The target is a cyclin from Fungi incertae sedis.

Target sequence: MSNSSEIYIVPEQFYELDQSHLVRLVADMLTRLIEHNDRIPWKPDSITRFHSRSPPGISVHDYLQRIVKYTPVERAVLIVILIYIDRVCAKHPNFIISSLTLHRYLITAVTVGSKALCDSYCTNSHYAKVGGVSTMELNLLELEFTFYMEWDLIVSGEVIQTYYTNLVREHPSYQFSSSDTPTVSDHSIDDSSDYQINNNTATTFIN

Starting minibinder sequence: MSEAEKIAEELMKRAAEDGNLEEVKRYLKENLSKKQLKEVLKEIKKKAEDFVEEYGADFSLTVLETFKYIHKLISQ

Backbone model:
Amino acid sequence: MSNSSEIYIVPEQFYELDQSHLVRLVADMLTRLIEHNDRIPWKPDSITRFHSRSPPGISVHDYLQRIVKYTPVERAVLIVILIYIDRVCAKHPNFIISSLTLHRYLITAVTVGSKALCDSYCTNSHYAKVGGVSTMELNLLELEFTFYMEWDLIVSGEVIQTYYTNLVREHPSYQFSSSDTPTVSDHSIDDSSDYQINNNTATTFIN
Amino acid sequence: MSEAEKIAEELMKRAAEDGNLEEVKRYLKENLSKKQLKEVLKEIKKKAEDFVEEYGADFSLTVLETFKYIHKLISQ
């Protein structure tokens, strides 16, 4: 019998965390993000190459798990997905990560992040196959995203570690060791999820 | 045009002509201080879209690899 209320104790350093838990942390945050952002009325000028015609049938969790299964994506790159969202949205406020844009965004961010941060990475044809897009389409997504980011693609380990720490603090099923007094987000359970997507705490995902 | 802007343009032109970054990396490592590297990085970033338009879409990877190398040198 699985215990859905189980609390996982995780290491303080992101590079020590089991990849399956990191995928869950990232995918759960992305799910909350798109649930919030799907309520935002679209503007005609906000349509980008990242928009699909309808929300994909595959869930965020399953899509991210597919990427992790079929590419050697590094733990750092999984967290960088969130950092790139904050950067691109700061530069282009009309760029909205929603259920219509997330999947094409994800494979693009993994491609660009792997090239920017890792010594080795897959071919674009391999990433495209895993992501369910044509190679030509991924090439266009990659170039457009890089321009939107104004080439601001390098991320320090310190920033990655800060995002990991915040992911753990904000997730009800995960916590660090009990050596510190627990003050992590036990107030405003529902509100803190939405607000942390929108709140600016310097290193907080989104806003 | 500033000295950093001239260096940025010459390095990207050389990378495009050579089809590789060997001479560009050597120049960056041997001829520029960390302060100059930061200035050149800023200028390449500012003009990166122009370089890709001029030298072709595939040049975007060349620009990215240049950034990675400059960041490596600065962090040493």
């Amino acid at each position: 019998m699985s215990n859905s209320s189980e609390i996982y104790i995780v290491p303080e350093q992101f590079y020590e965390l089991d990849q399956s838990h990191l995928v869950r942390l990232v995918a759960d945050m992305l799910t909350r993000l798109i649930e919030h952002n799907d309520r935002i009325p679209w503007k005609p000028d906000s349509i980008t190459r990242f928009h699909s015609r309808s929300p994909p049938g595959i869930s965020v969790h399953d899509y991210l798990q597919r990427i992790v299964k079929y590419t050697p994506v590094e733990r750092a790159v999984l967290i960088v997905i969130l950092i790139y969202i904050d950067r691109v949205c700061a530069k282009h406020p009309n760029f909205i990560i929603s259920s219509l844009t997330l999947h094409r965004y994800l494979i693009t961010a993994v491609t660009v992040g792997s090239k920017a941060l890792c010594d080795s990475y897959c071919t674009n044809s391999h990433y495209a196959k895993v992501g369910g897009v044509s190679t030509m389409e991924l090439n266009l997504l990659e170039l457009e995203f890089t321009f939107y980011m104004e080439w601001d693609l390098i991320v320090s380990g310190e920033v990655i570690q800060t995002y990991y720490t915040n992911l753990v603090r904000e997730h009800p099923s995960y916590q660090f060791s009990s050596s510190d007094t627990p003050t992590v987000s036990d107030h405003s359970i529902d509100d803190s999820s939405d607000y942390q997507i929108n709140n600016n705490t310097a290193t907080t995902f989104i806003n | 045009m500033s000295e950093a802007e001239k260096i940025a343009e010459e390095l990207m032109k050389r990378a495009a002509e050579d089809g590789n970054l060997e001479e560009v990396k050597r120049y960056l490592k041997e001829n520029l201080s960390k302060k100059q590297l930061k200035e050149v990085l800023k200028e390449i970033k500012k003009k990166a879209e122009d370089f890709v338009e001029e030298y072709g879409a595939d040049f975007s990877l060349t620009v990215l690899e240049t950034f990675k190398y400059i960041h490596k040198l600065i962090s040493q």

All structures and binding effects here are predicted by computation, not measured in a laboratory.

The first design carries Ser60Glu, in binder helix 4, where the serine only grazes target Leu143 and Trp151. Predicted binding worsens sharply. The variant has no reliable modelled pose, but a carboxylate is probably unwelcome beside these hydrophobic residues and the target's acidic Glu142. The starting binder remains the parent sequence, the best so far and the basis for comparison.

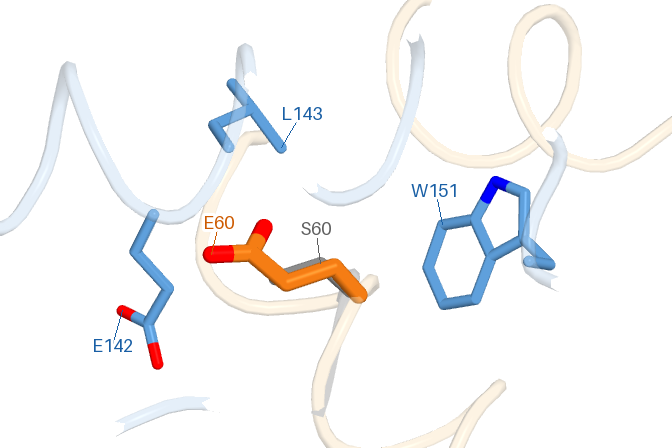
Ser60Glu laid onto the parent's pose, with the old side chain gray, the new one orange, and target Glu142, Leu143 and Trp151 blue. Only one of the repeated predictions is pictured each time, with dashes for its possible hydrogen bonds; the text goes by what most predictions agree on, which may be fewer bonds.

Lys68Trp replaces a helix 4 lysine that hydrogen-bonds to the backbone of target Lys115 and Cys118 and rests against Ala116. The prediction classes this mutant as strongly affinity-reducing, and no convincing complex emerges. A rigid indole presumably cannot reproduce the backbone bonds made by an amine on a long, flexible chain.

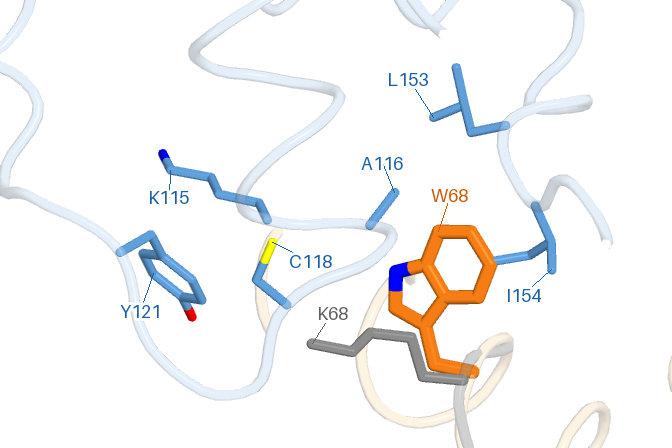
Lys68Trp laid onto the parent's pose, near target Lys115, Ala116 and Cys118.

Consider Ser60Arg, again at the serine that skims target Leu143 and Trp151. Relative to the parent sequence, computed affinity is lowered. The binder cannot be placed with confidence, so it is only an inference that a charged group suits this partly hydrophobic patch poorly.

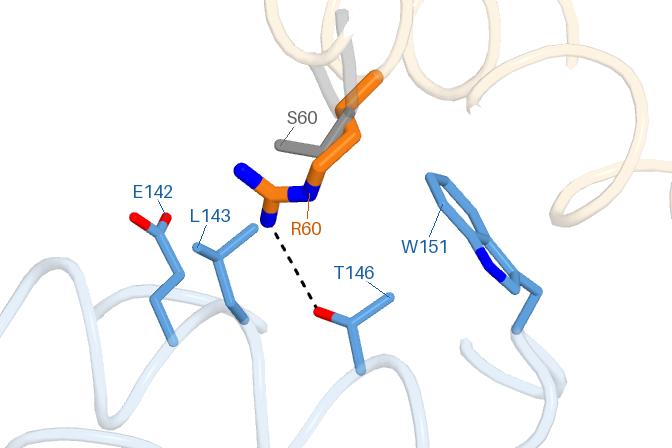
Ser60Arg with target Glu142, Leu143, Thr146 and Trp151.

Phe67Val changes a helix 4 residue that lies against target Trp151. Following this substitution, the binder is expected to bind much less tightly. Its pose is uncertain, but valine may be too short to cover the tryptophan from this position.

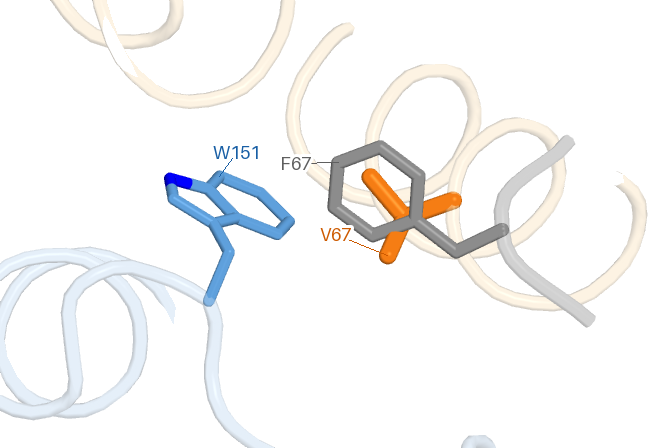
Phe67Val beside target Trp151.

In Leu64Val, the residue replaced is a helix 4 leucine nestled against target Lys115 and Ala116. Here, modelled binding worsens greatly, with no dependable bound arrangement. Valine is still hydrophobic, so the likely costs are its shorter reach and its branching close to the helix backbone.

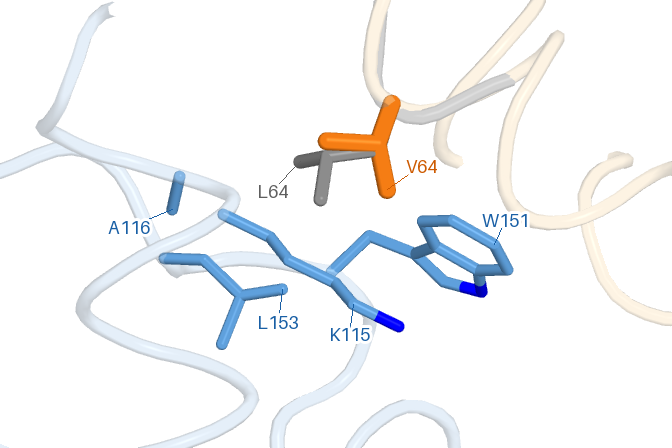
Leu64Val laid onto the parent's pose, with target Lys115, Ala116, Trp151 and Leu153.

Lys45Glu reverses the charge of a helix 3 residue that leans on target Trp151. This design is predicted to be strongly affinity-reducing and yields no trustworthy pose. Glutamate offers less hydrocarbon to lay against the ring, and it may also be repelled by the target's nearby Glu150 and Asp152.

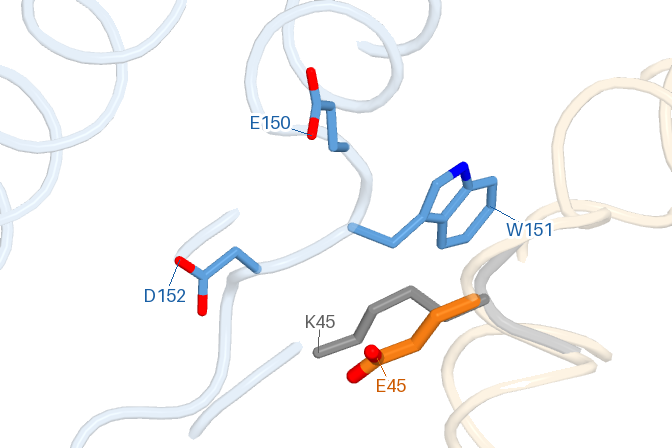
Lys45Glu laid onto the parent's pose, with target Glu150, Trp151 and Asp152.

Take Leu64Arg, at the leucine that contacts target Lys115 and Ala116. Compared with the parent sequence, predicted affinity is greatly lowered. There is no settled pose to inspect, but arginine would plausibly bury a charge in a nonpolar contact, close to the like charge of target Lys115.

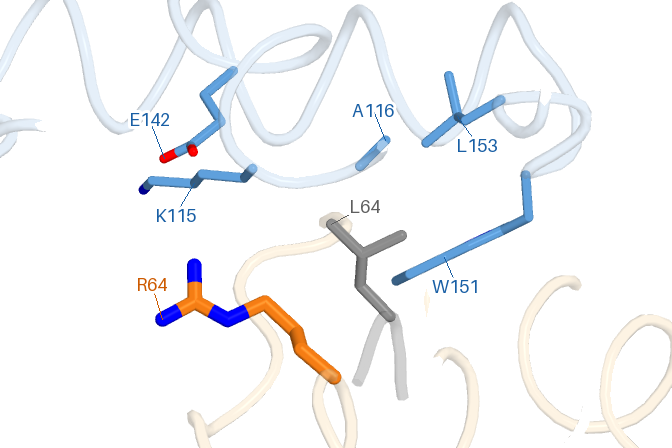
Leu64Arg laid onto the parent's pose, near target Lys115, Ala116 and Glu142.

Ser60Tyr puts an aromatic ring in place of the serine that just reaches target Leu143 and Trp151. With it, the binder is predicted to bind more tightly, and this design becomes the parent sequence. Tyr60 fits against target Glu142, Leu143, Thr146 and Trp151 and hydrogen-bonds to Thr146. It probably fills space that serine leaves empty, while supplying a polar tip without the charge of glutamate or arginine.

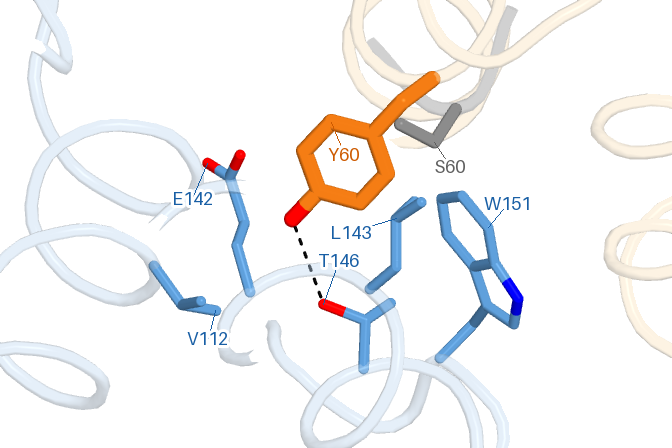
Ser60Tyr among target Val112, Glu142, Leu143, Thr146 and Trp151.

On this background, Phe67Ile replaces the ring lying against target Trp151. Computed binding improves greatly, and the substitution is carried forward. Ile67 touches the same tryptophan, so the contacts alone do not explain the gain. Isoleucine may fit more comfortably than phenylalanine while reaching farther than valine. However, valine was tested alongside Ser60 and isoleucine alongside Tyr60, so their difference cannot be assigned to side-chain length alone.

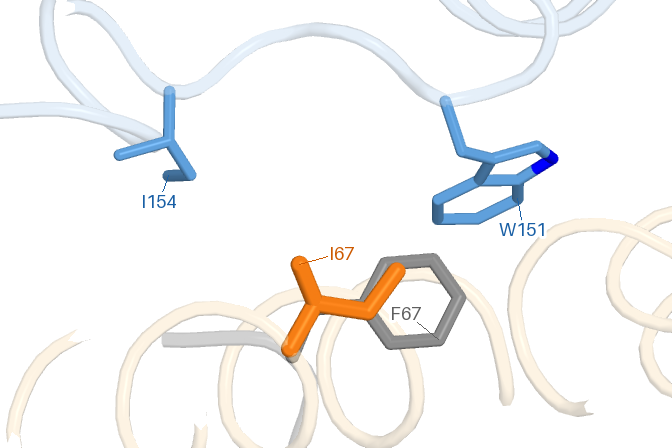
Phe67Ile with target Trp151 and Ile154.

Leu64Glu introduces an acid where leucine meets target Lys115 and Ala116. The mutant is classed as strongly affinity-reducing in the prediction, and its placement is unreliable. Any attraction to target Lys115 apparently fails to repay the lost hydrophobic contact. Together with the valine and arginine results, this suggests that both leucine's shape and its nonpolar character matter.

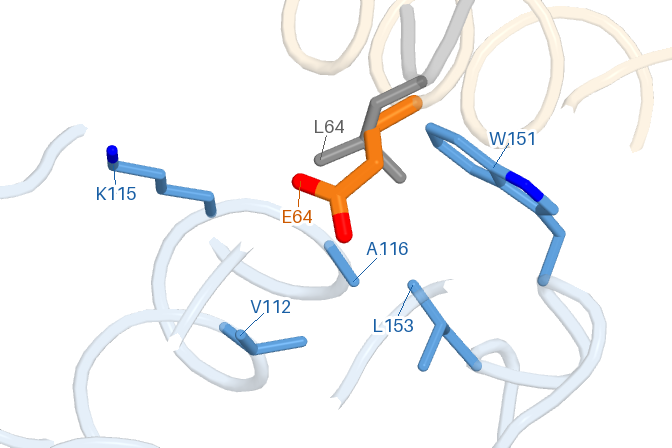
Leu64Glu near target Val112, Lys115, Ala116, Trp151 and Leu153.

Now consider Ala48Gly, which removes a helix 3 methyl group that presses on target Trp151. Relative to the parent sequence, predicted affinity is raised, so Gly48 joins Tyr60 and Ile67. The glycine hardly contacts the tryptophan, and reduced contact does not itself explain a gain. Although glycine usually destabilizes a helix, losing the methyl may let the bulky ring settle better among the surrounding binder side chains.

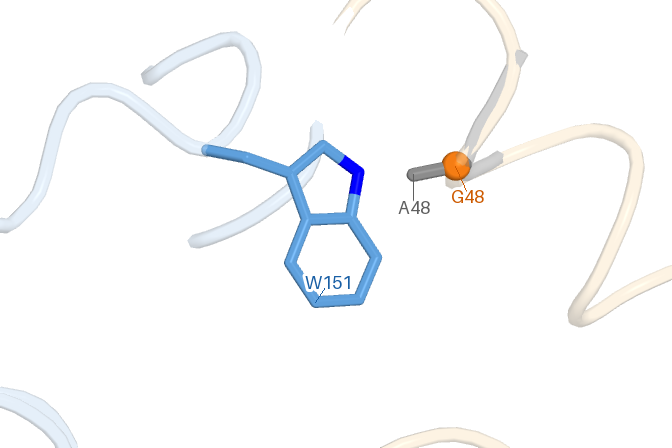
Ala48Gly beside target Trp151, with the previous binder laid onto the new pose.

Lys13Glu reverses a charge in helix 1, at a position with no persistent target contact. After this substitution, the binder is expected to bind about as tightly as the parent sequence, which is retained. Glu13 also makes no lasting contact, which probably explains why the same swap matters so much less here than at position 45.

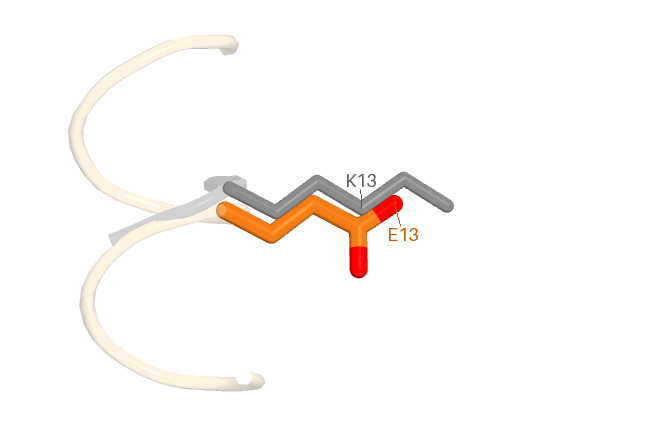
Lys13Glu, with no target residue near enough to be drawn.

Val63Ile enlarges a helix 4 side chain that sits against target Trp151. Predicted binding holds, and the parent sequence keeps valine. Ile63 meets the same tryptophan, suggesting that there is room for the added carbon but little to gain from it.

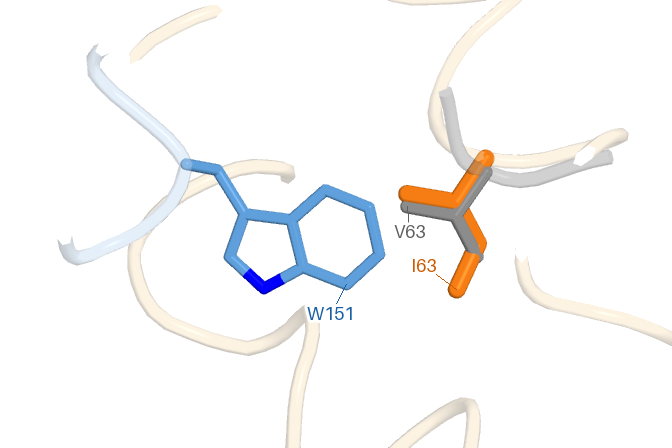
Val63Ile beside target Trp151.

Val52Leu alters a helix 3 residue in contact with target Phe147 and Trp151. The design is computed to be essentially affinity-neutral and is not carried forward. Leu52 retains both aromatic partners, so either aliphatic side chain seems adequate here.

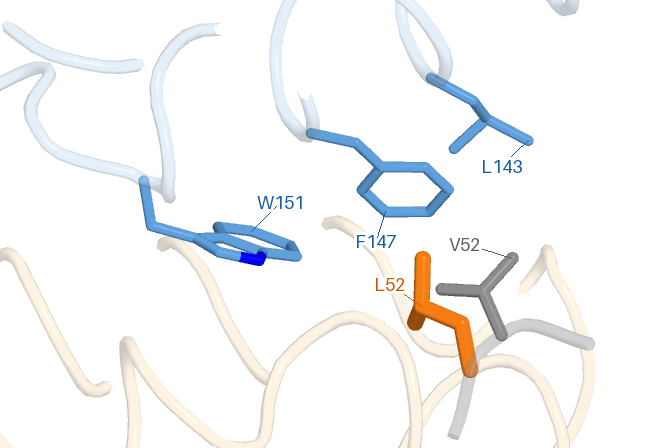
Val52Leu with target Leu143, Phe147 and Trp151.

Take Tyr69Phe, which removes the hydroxyl from a helix 4 residue that does not consistently touch the target. Predicted affinity is neither appreciably raised nor lowered, and tyrosine stays. Phe69 likewise remains out of steady contact, so the hydroxyl probably contributes little to the interface.

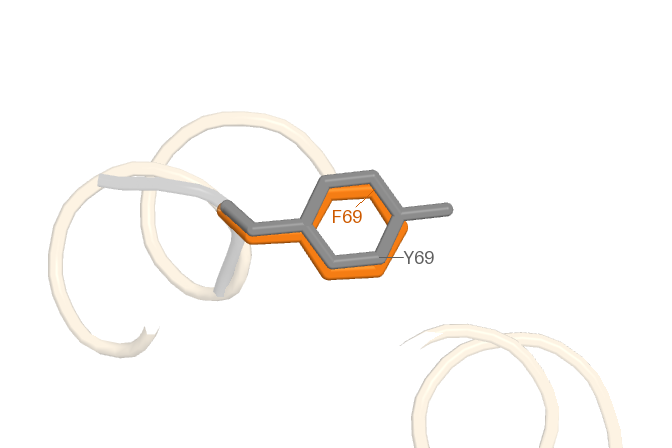
Tyr69Phe, with no target residue close enough to appear.

Tyr60Arg replaces the tyrosine that contacts target Glu142, Leu143 and Trp151 and both touches and hydrogen-bonds to Thr146. Following this change, the binder is predicted to bind far less tightly, so Tyr60 is kept. Arg60 reaches the same residues and forms a salt bridge with target Glu142, but it loses the Thr146 hydrogen bond and brings positive charge near target Lys115. Those costs, along with partly burying a charge, likely outweigh the salt bridge.

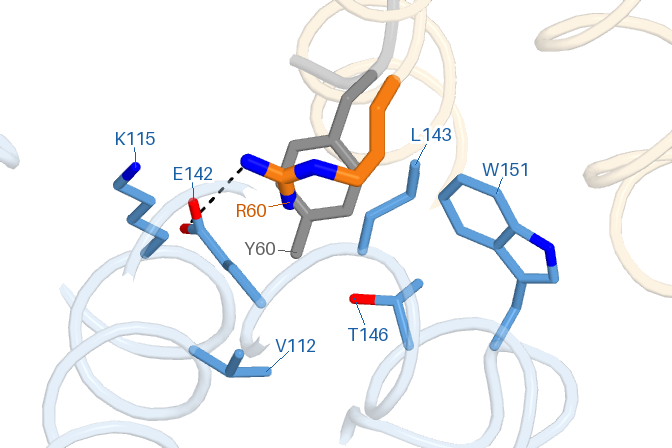
Tyr60Arg among target Lys115, Glu142, Leu143, Thr146 and Trp151.

Leu61Gly removes a helix 4 side chain that only brushes target Lys115 and Tyr121. Modelled binding holds roughly level, and the parent sequence is unchanged. Gly61 has no sustained target contact, suggesting that this leucine, unlike Leu64, is peripheral.

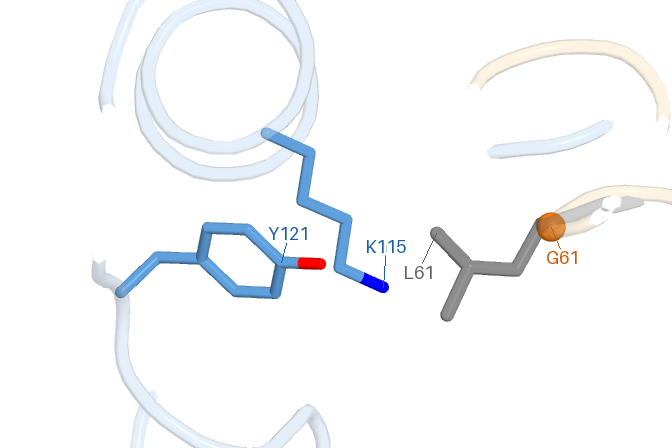
Leu61Gly with target Lys115 and Tyr121.

Lys68Tyr exchanges the lysine that hydrogen-bonds to the backbone of target Lys115 and Cys118 and, in this parent sequence, lies against Lys115 and Ala116. The prediction is strongly affinity-reducing, and lysine stays. The binder shifts: Tyr68 contacts target Lys115, Ala116, Trp151 and Leu153 and hydrogen-bonds to Glu142, while binder Leu64 gains contact with target Trp151. These additions apparently cannot replace the lost backbone bonds, a reading that also fits Lys68Trp.

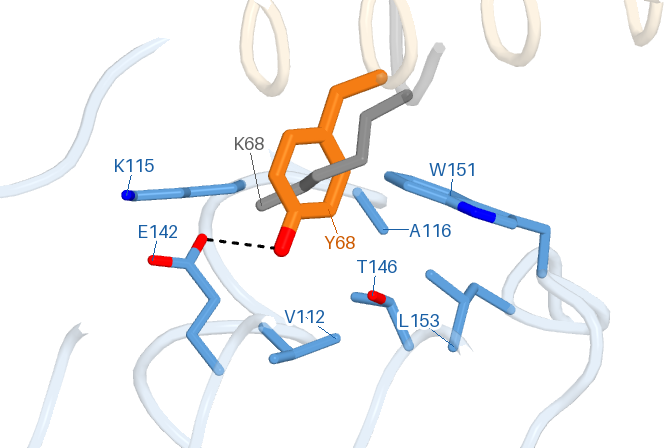
Lys68Tyr near target Lys115, Ala116, Glu142, Trp151 and Leu153, with the previous binder laid onto the new pose.

The best design overall is Ala48Gly + Ser60Tyr + Phe67Ile. It is predicted to bind far better than the starting sequence, and its interface is modelled with confidence.

Final sequence: MSEAEKIAEELMKRAAEDGNLEEVKRYLKENLSKKQLKEVLKEIKKKGEDFVEEYGADFYLTVLETIKYIHKLISQ

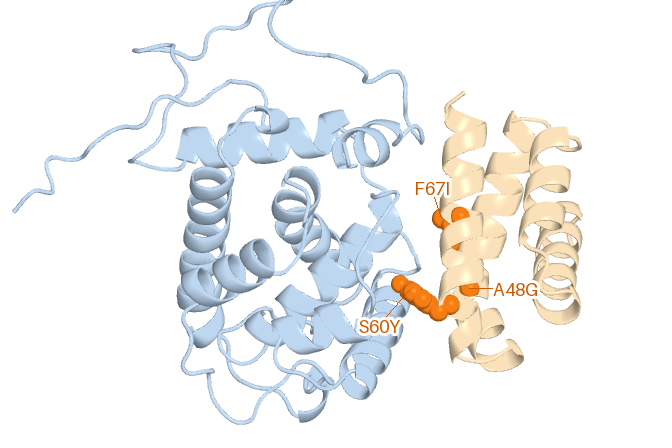
The final complex, with the target pale blue, the binder pale orange, and Ala48Gly + Ser60Tyr + Phe67Ile marked as orange spheres.

The predictions favor a binder that fits closely around target Trp151, using Lys45 and Val52 from helix 3 and Tyr60, Val63 and Ile67 from helix 4. Shape seems to matter more than bulk: isoleucine is preferred to phenylalanine at 67 and glycine to alanine at 48, while slightly larger aliphatic residues at 52 or 63 make little difference. Position 60 does best with tyrosine, an uncharged ring that can also hydrogen-bond to target Thr146.

Beside that patch, the predictions favor leucine at 64 against target Lys115 and Ala116, and lysine at 68 to bond with the target backbone. Binder Glu49 and His71 contact target Phe147 and Ile154 respectively, but their preferences are untested. The substitutions tried at 13, 61 and 69 have little computed effect. On this evidence, the things to avoid are charged residues at 60 or 64, glutamate at 45, aromatics at 68, and valine at 64 or, at least alongside Ser60, at 67.